# Nanobody variants against a Mogibacterium Asp23/Gls24 family envelope stress response protein

Target sequence: MQVLNKSHYGAINITKQVMNKLVLDELLKYEDIVFPCSQTGKPLKKGFFSGINELLSSIEIHEAANGTYIVFYIIVKFGESINEISNAIFDSIERDFEMFSLVKPVEIKACIKGVQAEHLTRRDVEVIRTNE

Starting nanobody: EVQLVESGGGLVQPGGSLRLSCAASGFTFKLSSMSWVRQAPGKGLEWVATISHDGSSTDYVDSVKGRFTISRDNAKKSLYLQMNSLRAEDTAVYYCASISVILGEIKYRGQGTLVTVSS

Backbone model:
Amino acid sequence: MQVLNKSHYGAINITKQVMNKLVLDELLKYEDIVFPCSQTGKPLKKGFFSGINELLSSIEIHEAANGTYIVFYIIVKFGESINEISNAIFDSIERDFEMFSLVKPVEIKACIKGVQAEHLTRRDVEVIRTNE
Amino acid sequence: EVQLVESGGGLVQPGGSLRLSCAASGFTFKLSSMSWVRQAPGKGLEWVATISHDGSSTDYVDSVKGRFTISRDNAKKSLYLQMNSLRAEDTAVYYCASISVILGEIKYRGQGTLVTVSS
Repeated sequence: MQVLNKSHYGAINITKQVMNKLVLDELLKYEDIVFPCSQTGKPLKKGFFSGINELLSSIEIHEAANGTYIVFYIIVKFGESINEISNAIFDSIERDFEMFSLVKPVEIKACIKGVQAEHLTRRDVEVIRTNE
Repeated sequence: EVQLVESGGGLVQPGGSLRLSCAASGFTFKLSSMSWVRQAPGKGLEWVATISHDGSSTDYVDSVKGRFTISRDNAKKSLYLQMNSLRAEDTAVYYCASISVILGEIKYRGQGTLVTVSS
């Protein structure tokens, strides 16, 4: 029996890396109107040295006994529907999980930390999708 | 699954016009910015134009400004490129694309449609 590029913890880490990248890709499909941010609402950018690592800090993935929980932190453009944006992202994440034969997330939470118009205005709005 | 299907390419004389179309499916088109990119023979991919999700903002590579117009119809999930005053250097395969400017990546693109500008 041959074990290729696997360890007990290595296999788990690779799966989380894939999920993080999938979620980030879905946020950035809407980069005109969705801006990843920190848990405190600070806008995040792709760093010259860090690459996408700063952007990935807008995403939290927790694997519990009953399944996967996903949280992401975003700022949205003024005049756009928070619910429509959130549900579009939720649908896309669930589609990606299905395509990769991953178990559907138990919960996906969008944390809207601000609204960007001429100025950034702070918010604390959550949109949650729960499965089961 | 995401699909982008380009059409409208062909052979056209210098100074002529073509309108390219792109039919999109499998993602929320009306919330996504869209782009045209092209690849001339023996060259790499060149960004041509981008339009915001609601059509309110457009941008073009300098070589096509004033000659090309990008547009979209969100109800029909369609992207367009009106190409006027075509030149031989516009000869390329044109791709409808979804690009992340932040990541510097093409997220999706179609198979392309060939535009040949020649007498």

The site comprised helical target residues, including K21, D25, L28, K29, Y30 and E84, and loop residues E31, D32, I33, K46 and E80. The nanobody's CDR1 lay against Y30, I33 and E84, CDR2 met D32 and E80, and CDR3 reached from K21 to E31.

All structures and effects were computed, and none was confirmed by experiment. Every replacement was made in the nanobody, and each variant was built on and compared with the current lead, initially the starting sequence.

## H53→R + I102→E

This pair was predicted to destabilize the complex severely. In CDR2, H53 had hydrogen-bonded to target D32 and E80, while I102 in CDR3 had rested against target L28 and E31. No reliable pose emerged. A glutamate near E31 could be repelled, though the arginine may also have contributed.

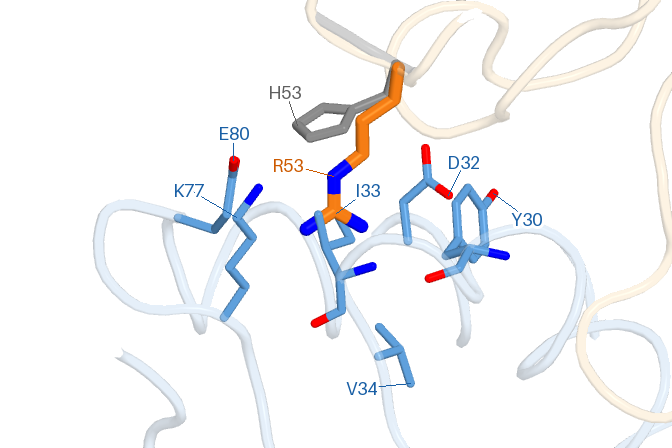
H53→R laid onto the earlier pose near target D32, I33 and E80, with the old side chain gray, the new one orange and target residues blue. Throughout, dashed lines are the polar contacts of just the one model drawn; the text goes by what most predictions agree on, which may be fewer bonds.

## K30→S + L31→Y + S56→D

A large destabilization was predicted. In CDR1, K30 had formed a salt bridge with target E84, and L31 had packed against target Y30 and I33. S56 in CDR2 had no steady partner. The variant could not be placed confidently, but removing a positive charge and adding a negative one may have suited this acidic region poorly.

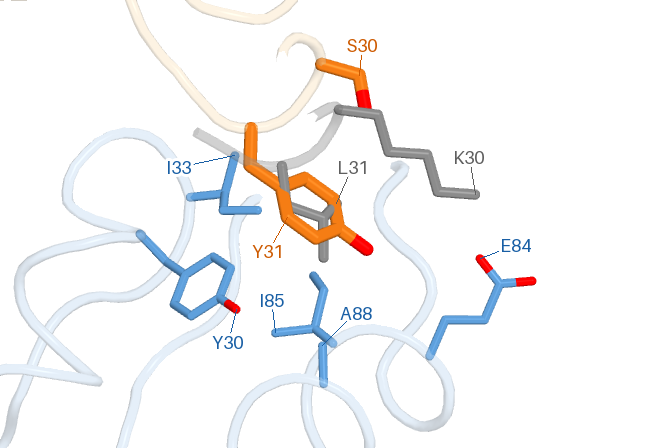
L31→Y and K30→S beside target Y30, I33 and E84.

## L31→F + V101→P

Together these were predicted to destabilize the complex strongly, leaving its geometry uncertain. V101 in CDR3 had made a backbone hydrogen bond to target E31. Proline lacks an amide hydrogen and restricts the backbone, so it may have disrupted that bond, although the bulkier F31 was not tested alone.

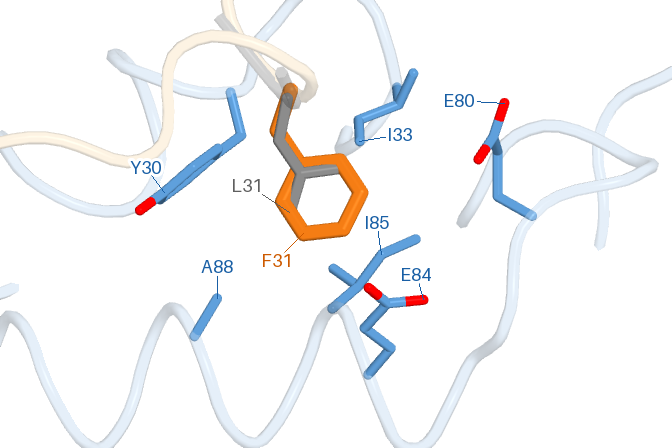
L31→F among target Y30, I33 and I85.

## L31→H + V101→I + L103→I

The predicted complex was far less stable, with no dependable pose. L103 in CDR3 had touched target L28 and made a backbone hydrogen bond to target K46. Isoleucine's branching near the backbone could have altered that loop, while histidine brought polarity to L31's hydrophobic contact.

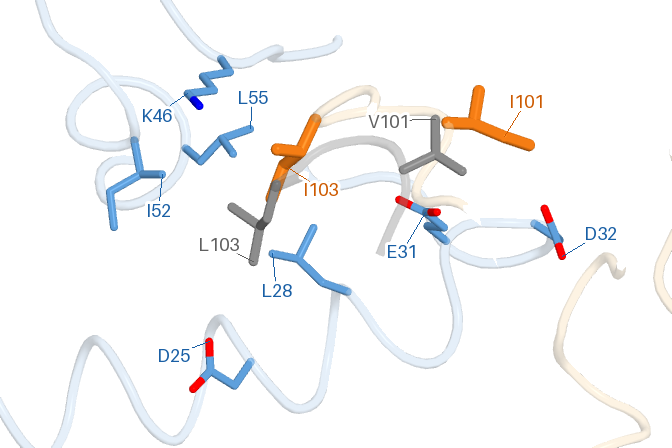
L103→I and V101→I near target L28, E31 and K46.

## S32→Q + V101→K

This variant was predicted to stabilize the complex and became the current lead. S32 in CDR1 had only grazed target K29 and Y30, whereas the longer glutamine packed against both. K101 kept the backbone bond to target E31, and binder T28 lost contact with target A88. Glutamine's reach offered a plausible explanation, but so did lysine's charge near an acidic loop.

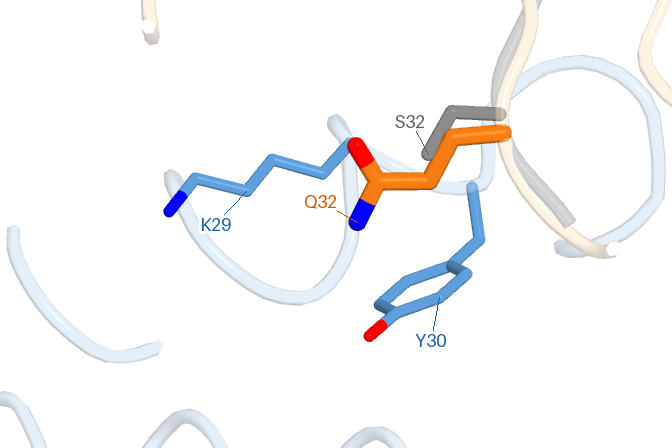
S32→Q beside target K29 and Y30.

## G26→E + I102→R + E105→Q

These replacements were predicted to destabilize the complex greatly. In the lead, G26 of CDR1 had a backbone hydrogen bond to target R95, I102 lay against target L28 and E31, and E105 of CDR3 paired with target K21. Without a trustworthy pose, lost backbone freedom, hydrophobic packing and charge pairing all remained possible causes.

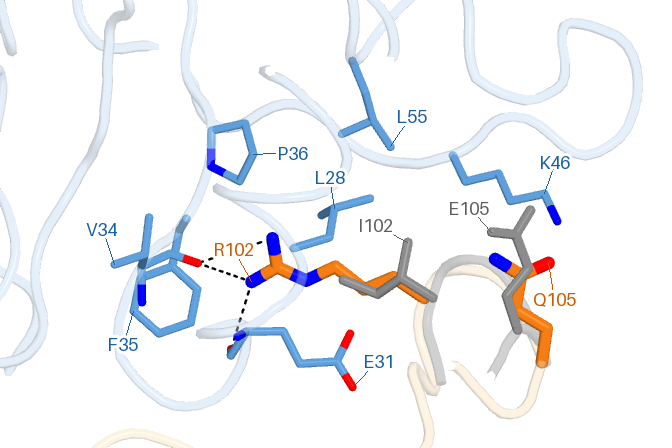
I102→R and E105→Q with target L28, E31 and K46.

## L31→W + S52→M

Predicted stability was essentially unchanged, and the lead was retained. W31 kept leucine's contacts with target Y30, I33, E84 and I85, reached A88 and hydrogen-bonded to E80. In CDR2, M52 scarcely met target D32, like the serine before it. Binder Q32 and S33 gained hydrogen bonds, but Q32's packing and G26's bond to target R95 disappeared, so gains and losses may have cancelled.

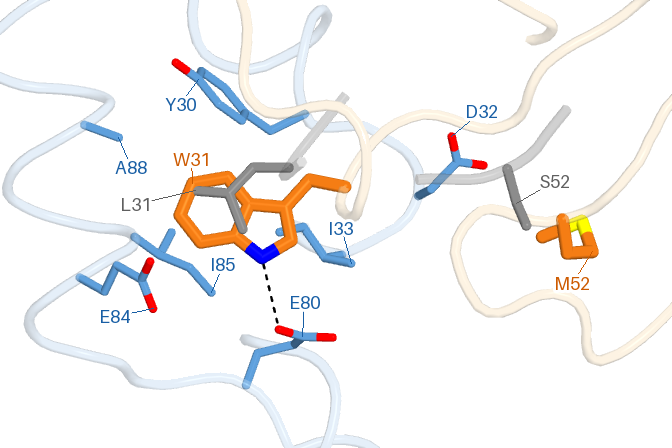
L31→W and S52→M with target Y30, D32, I33 and E80.

## S100→Y + K101→R + Y108→N

The prediction was a sharp destabilization, without a credible pose. In CDR3, S100 and K101 had hydrogen-bonded to target E31, and Y108 to target K29 and R95. Tyrosine may have been too large for the place serine occupied, though its effect was not isolated.

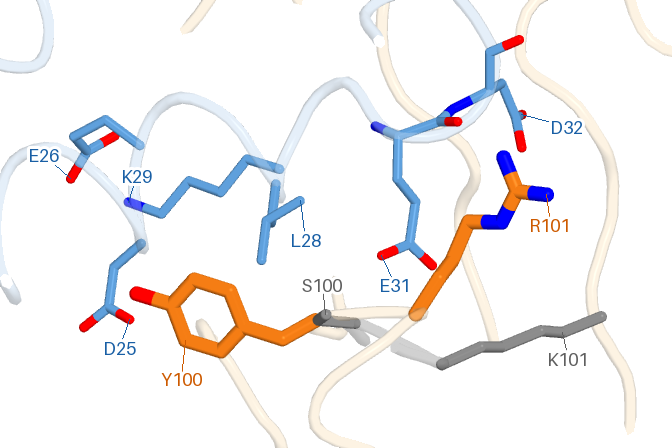
S100→Y and K101→R laid onto the earlier pose near target K29, E31 and D32.

## K101→V + I102→Q + L103→R

This combination was predicted to destabilize the complex heavily, and its arrangement was unresolved. Valine at 101 had already supported the backbone bond to target E31. The other replacements put polar or charged groups where I102 and L103 had covered target L28, plausibly weakening a hydrophobic patch.

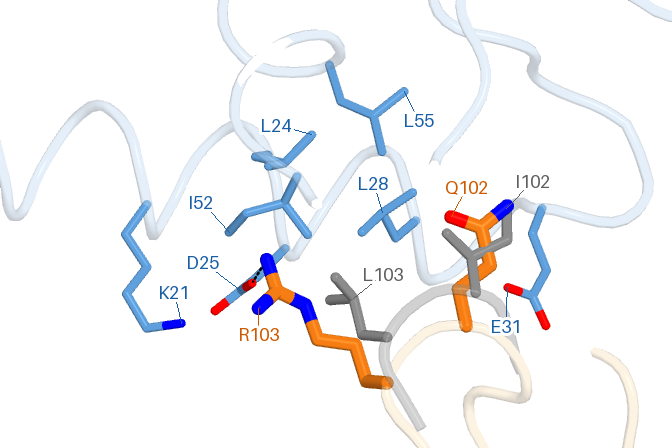
I102→Q and L103→R around target D25, L28 and E31.

## K30→L + H53→F

A much less stable complex was predicted, with no convincing placement. Leucine could not reproduce K30's salt bridge to target E84, nor phenylalanine H53's side-chain hydrogen bond to target E80. These acidic residues appeared to favor polar partners.

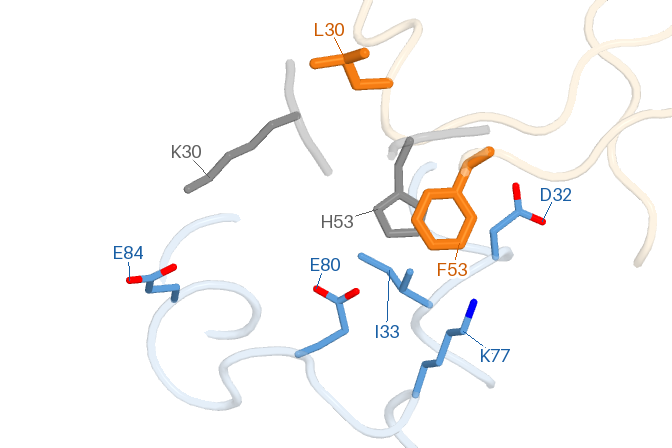
H53→F and K30→L near target D32, E80 and E84.

## S33→G + S52→G + Y108→I

The three replacements were predicted to stabilize the complex and were carried forward. Positions 33 in CDR1 and 52 in CDR2 still only brushed target D32. I108 gave up tyrosine's hydrogen bonds to target K29 and R95, hardly touching K29, and binder I102 lost its backbone bond to target E31. The contacts did not explain the gain.

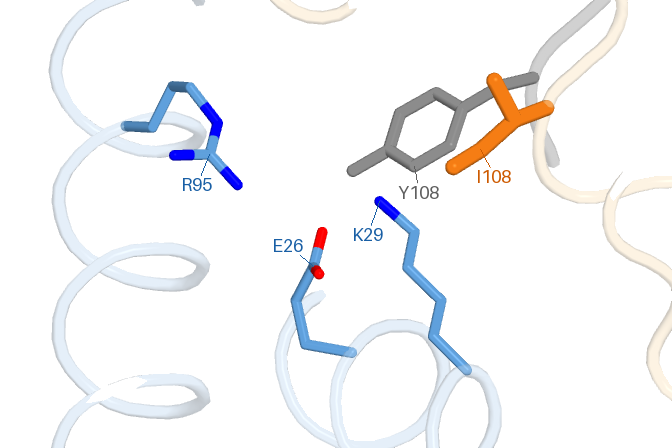
Y108→I beside target E26, K29 and R95.

## G33→S + K107→N

Further stabilization was predicted, making this the current lead. The restored S33 remained marginal to target D32. In CDR3, K107 had formed a salt bridge with target D25 but sat near the like charge of target K21; asparagine kept only the packing against target K29. Binder I102 regained its backbone bond to target E31. That bond and reduced repulsion may have outweighed the lost salt bridge.

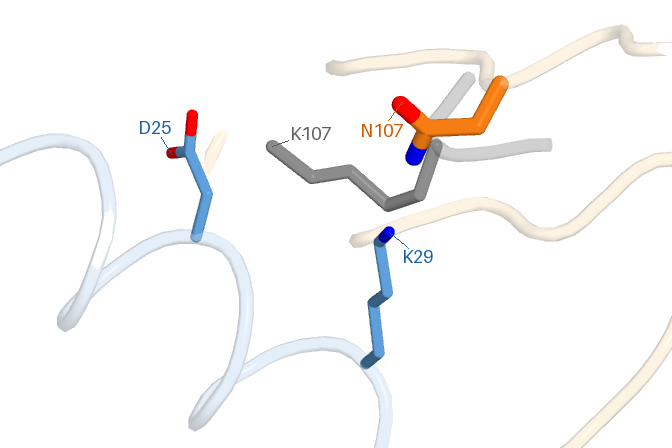
K107→N beside target D25 and K29.

## T28→E + L103→V

This pair was predicted to destabilize the complex substantially. E28 in CDR1 preserved threonine's contact with target A88 but brought negative charge near target E84. V103 still met target L28 and added I52. Repulsion or a poorer fit of the shorter, branched valine could have accounted for the loss.

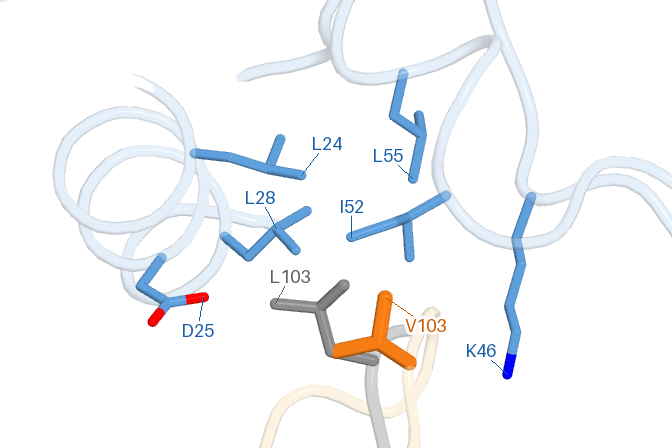
L103→V near target L28 and I52.

## I102→R + L103→W + E105→F

Predicted stability fell steeply. R102 kept contact with target E31 but exchanged L28 for F35. W103 spread over target L28, K46 and L55, and F105 met L28 while removing a charge near target D25. Binder L31 lost contact with target E84. The broader packing apparently did not compensate, perhaps because isoleucine's fit against L28 mattered more.

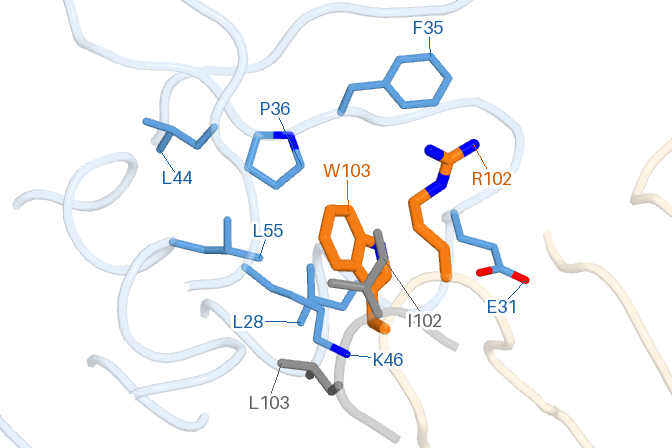
L103→W and I102→R among target L28, E31, F35 and L55.

## L31→T + I102→V + E105→Y

Severe destabilization was predicted, and no pose was reliable. Smaller side chains at 31 and 102 may have left the target surfaces around Y30 and L28 poorly covered. Tyrosine removed E105's charge near target D25, but its own effect could not be separated.

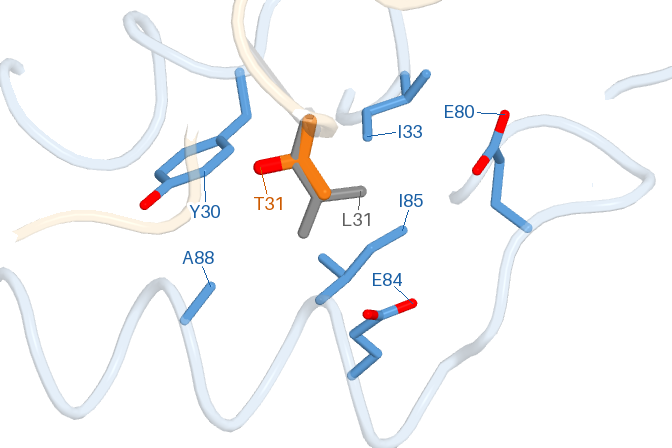
L31→T laid onto the earlier pose among target Y30, I33 and I85.

## S33→E + K101→R

These two were predicted to destabilize the complex greatly, leaving the nanobody's position uncertain. S33 had sat at the edge of target D32, where glutamate could be repelled. Arginine preserved K101's charge, though its bulkier tip might have disturbed the backbone bond to target E31.

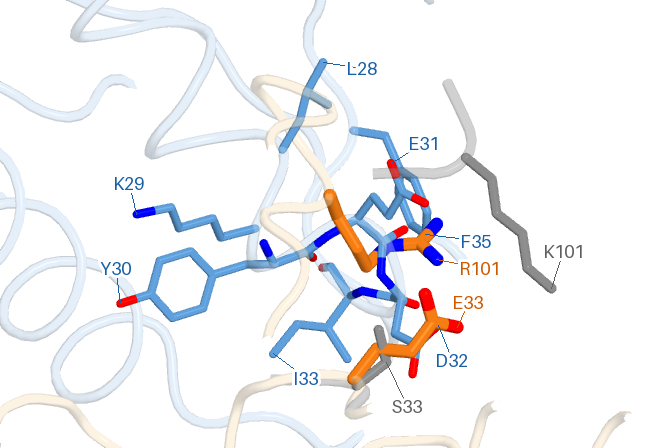
K101→R and S33→E laid onto the earlier pose near target E31 and D32.

## I99→V + K101→N + L103→I

The complex was predicted to be far less stable and had no well-defined pose. In CDR3, I99 had skimmed target E31, K101 had bonded to it through the backbone, and L103 had rested on target L28. Lost positive charge or altered loop shape may have been responsible.

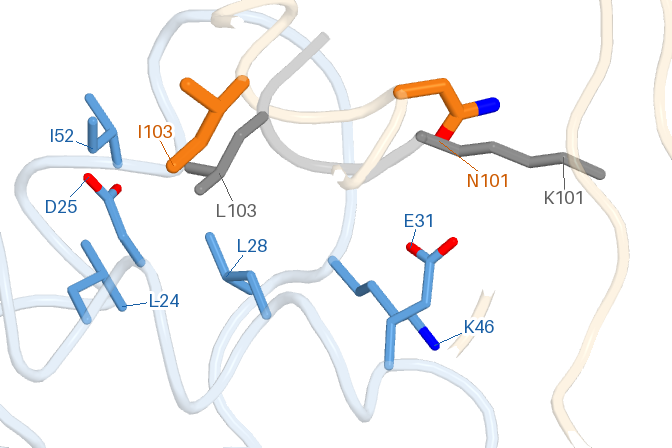
L103→I and K101→N near target L28, E31 and K46.

## The final design and what the target favored

The best design overall carried S32→Q + S52→G + V101→K + K107→N + Y108→I. Its complex was predicted to be far more stable than the starting one, with moderate confidence in the modelled interface.

Final nanobody: EVQLVESGGGLVQPGGSLRLSCAASGFTFKLQSMSWVRQAPGKGLEWVATIGHDGSSTDYVDSVKGRFTISRDNAKKSLYLQMNSLRAEDTAVYYCASISKILGEINIRGQGTLVTVSS

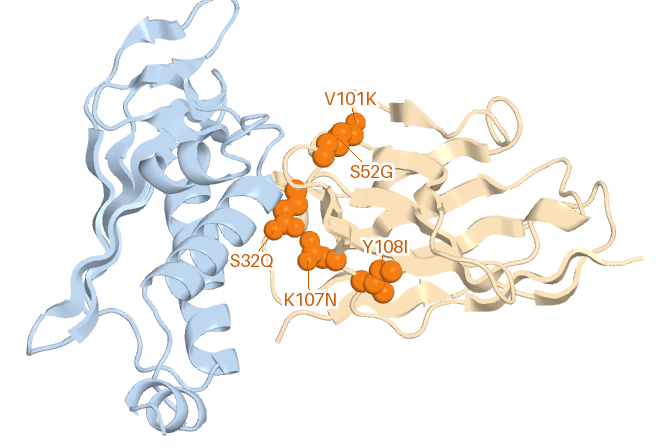
The whole final complex, with the target pale blue, the binder pale orange and side chains that differ from the start as orange spheres.

The predictions favored two hydrophobic contacts: binder L31 against target Y30, I33 and I85, and binder I102 and L103 against target L28. Tryptophan at 31 was tolerated alongside M52, without benefit. Around these patches they favored polar partners for the target's acids: K30 for E84, H53 for D32 and E80, and S100, with backbone bonds from 101 and 102, for E31. Glutamine at 32 and asparagine at 107 appeared to suit the surface around target K29.

The predictions disfavored variants that added acidic residues near target D32, E31 or E84, put proline at 101, or replaced I102 or L103, even conservatively. Because replacements always came in groups, these preferences remained inferences, and added contacts alone did not ensure a more stable predicted complex.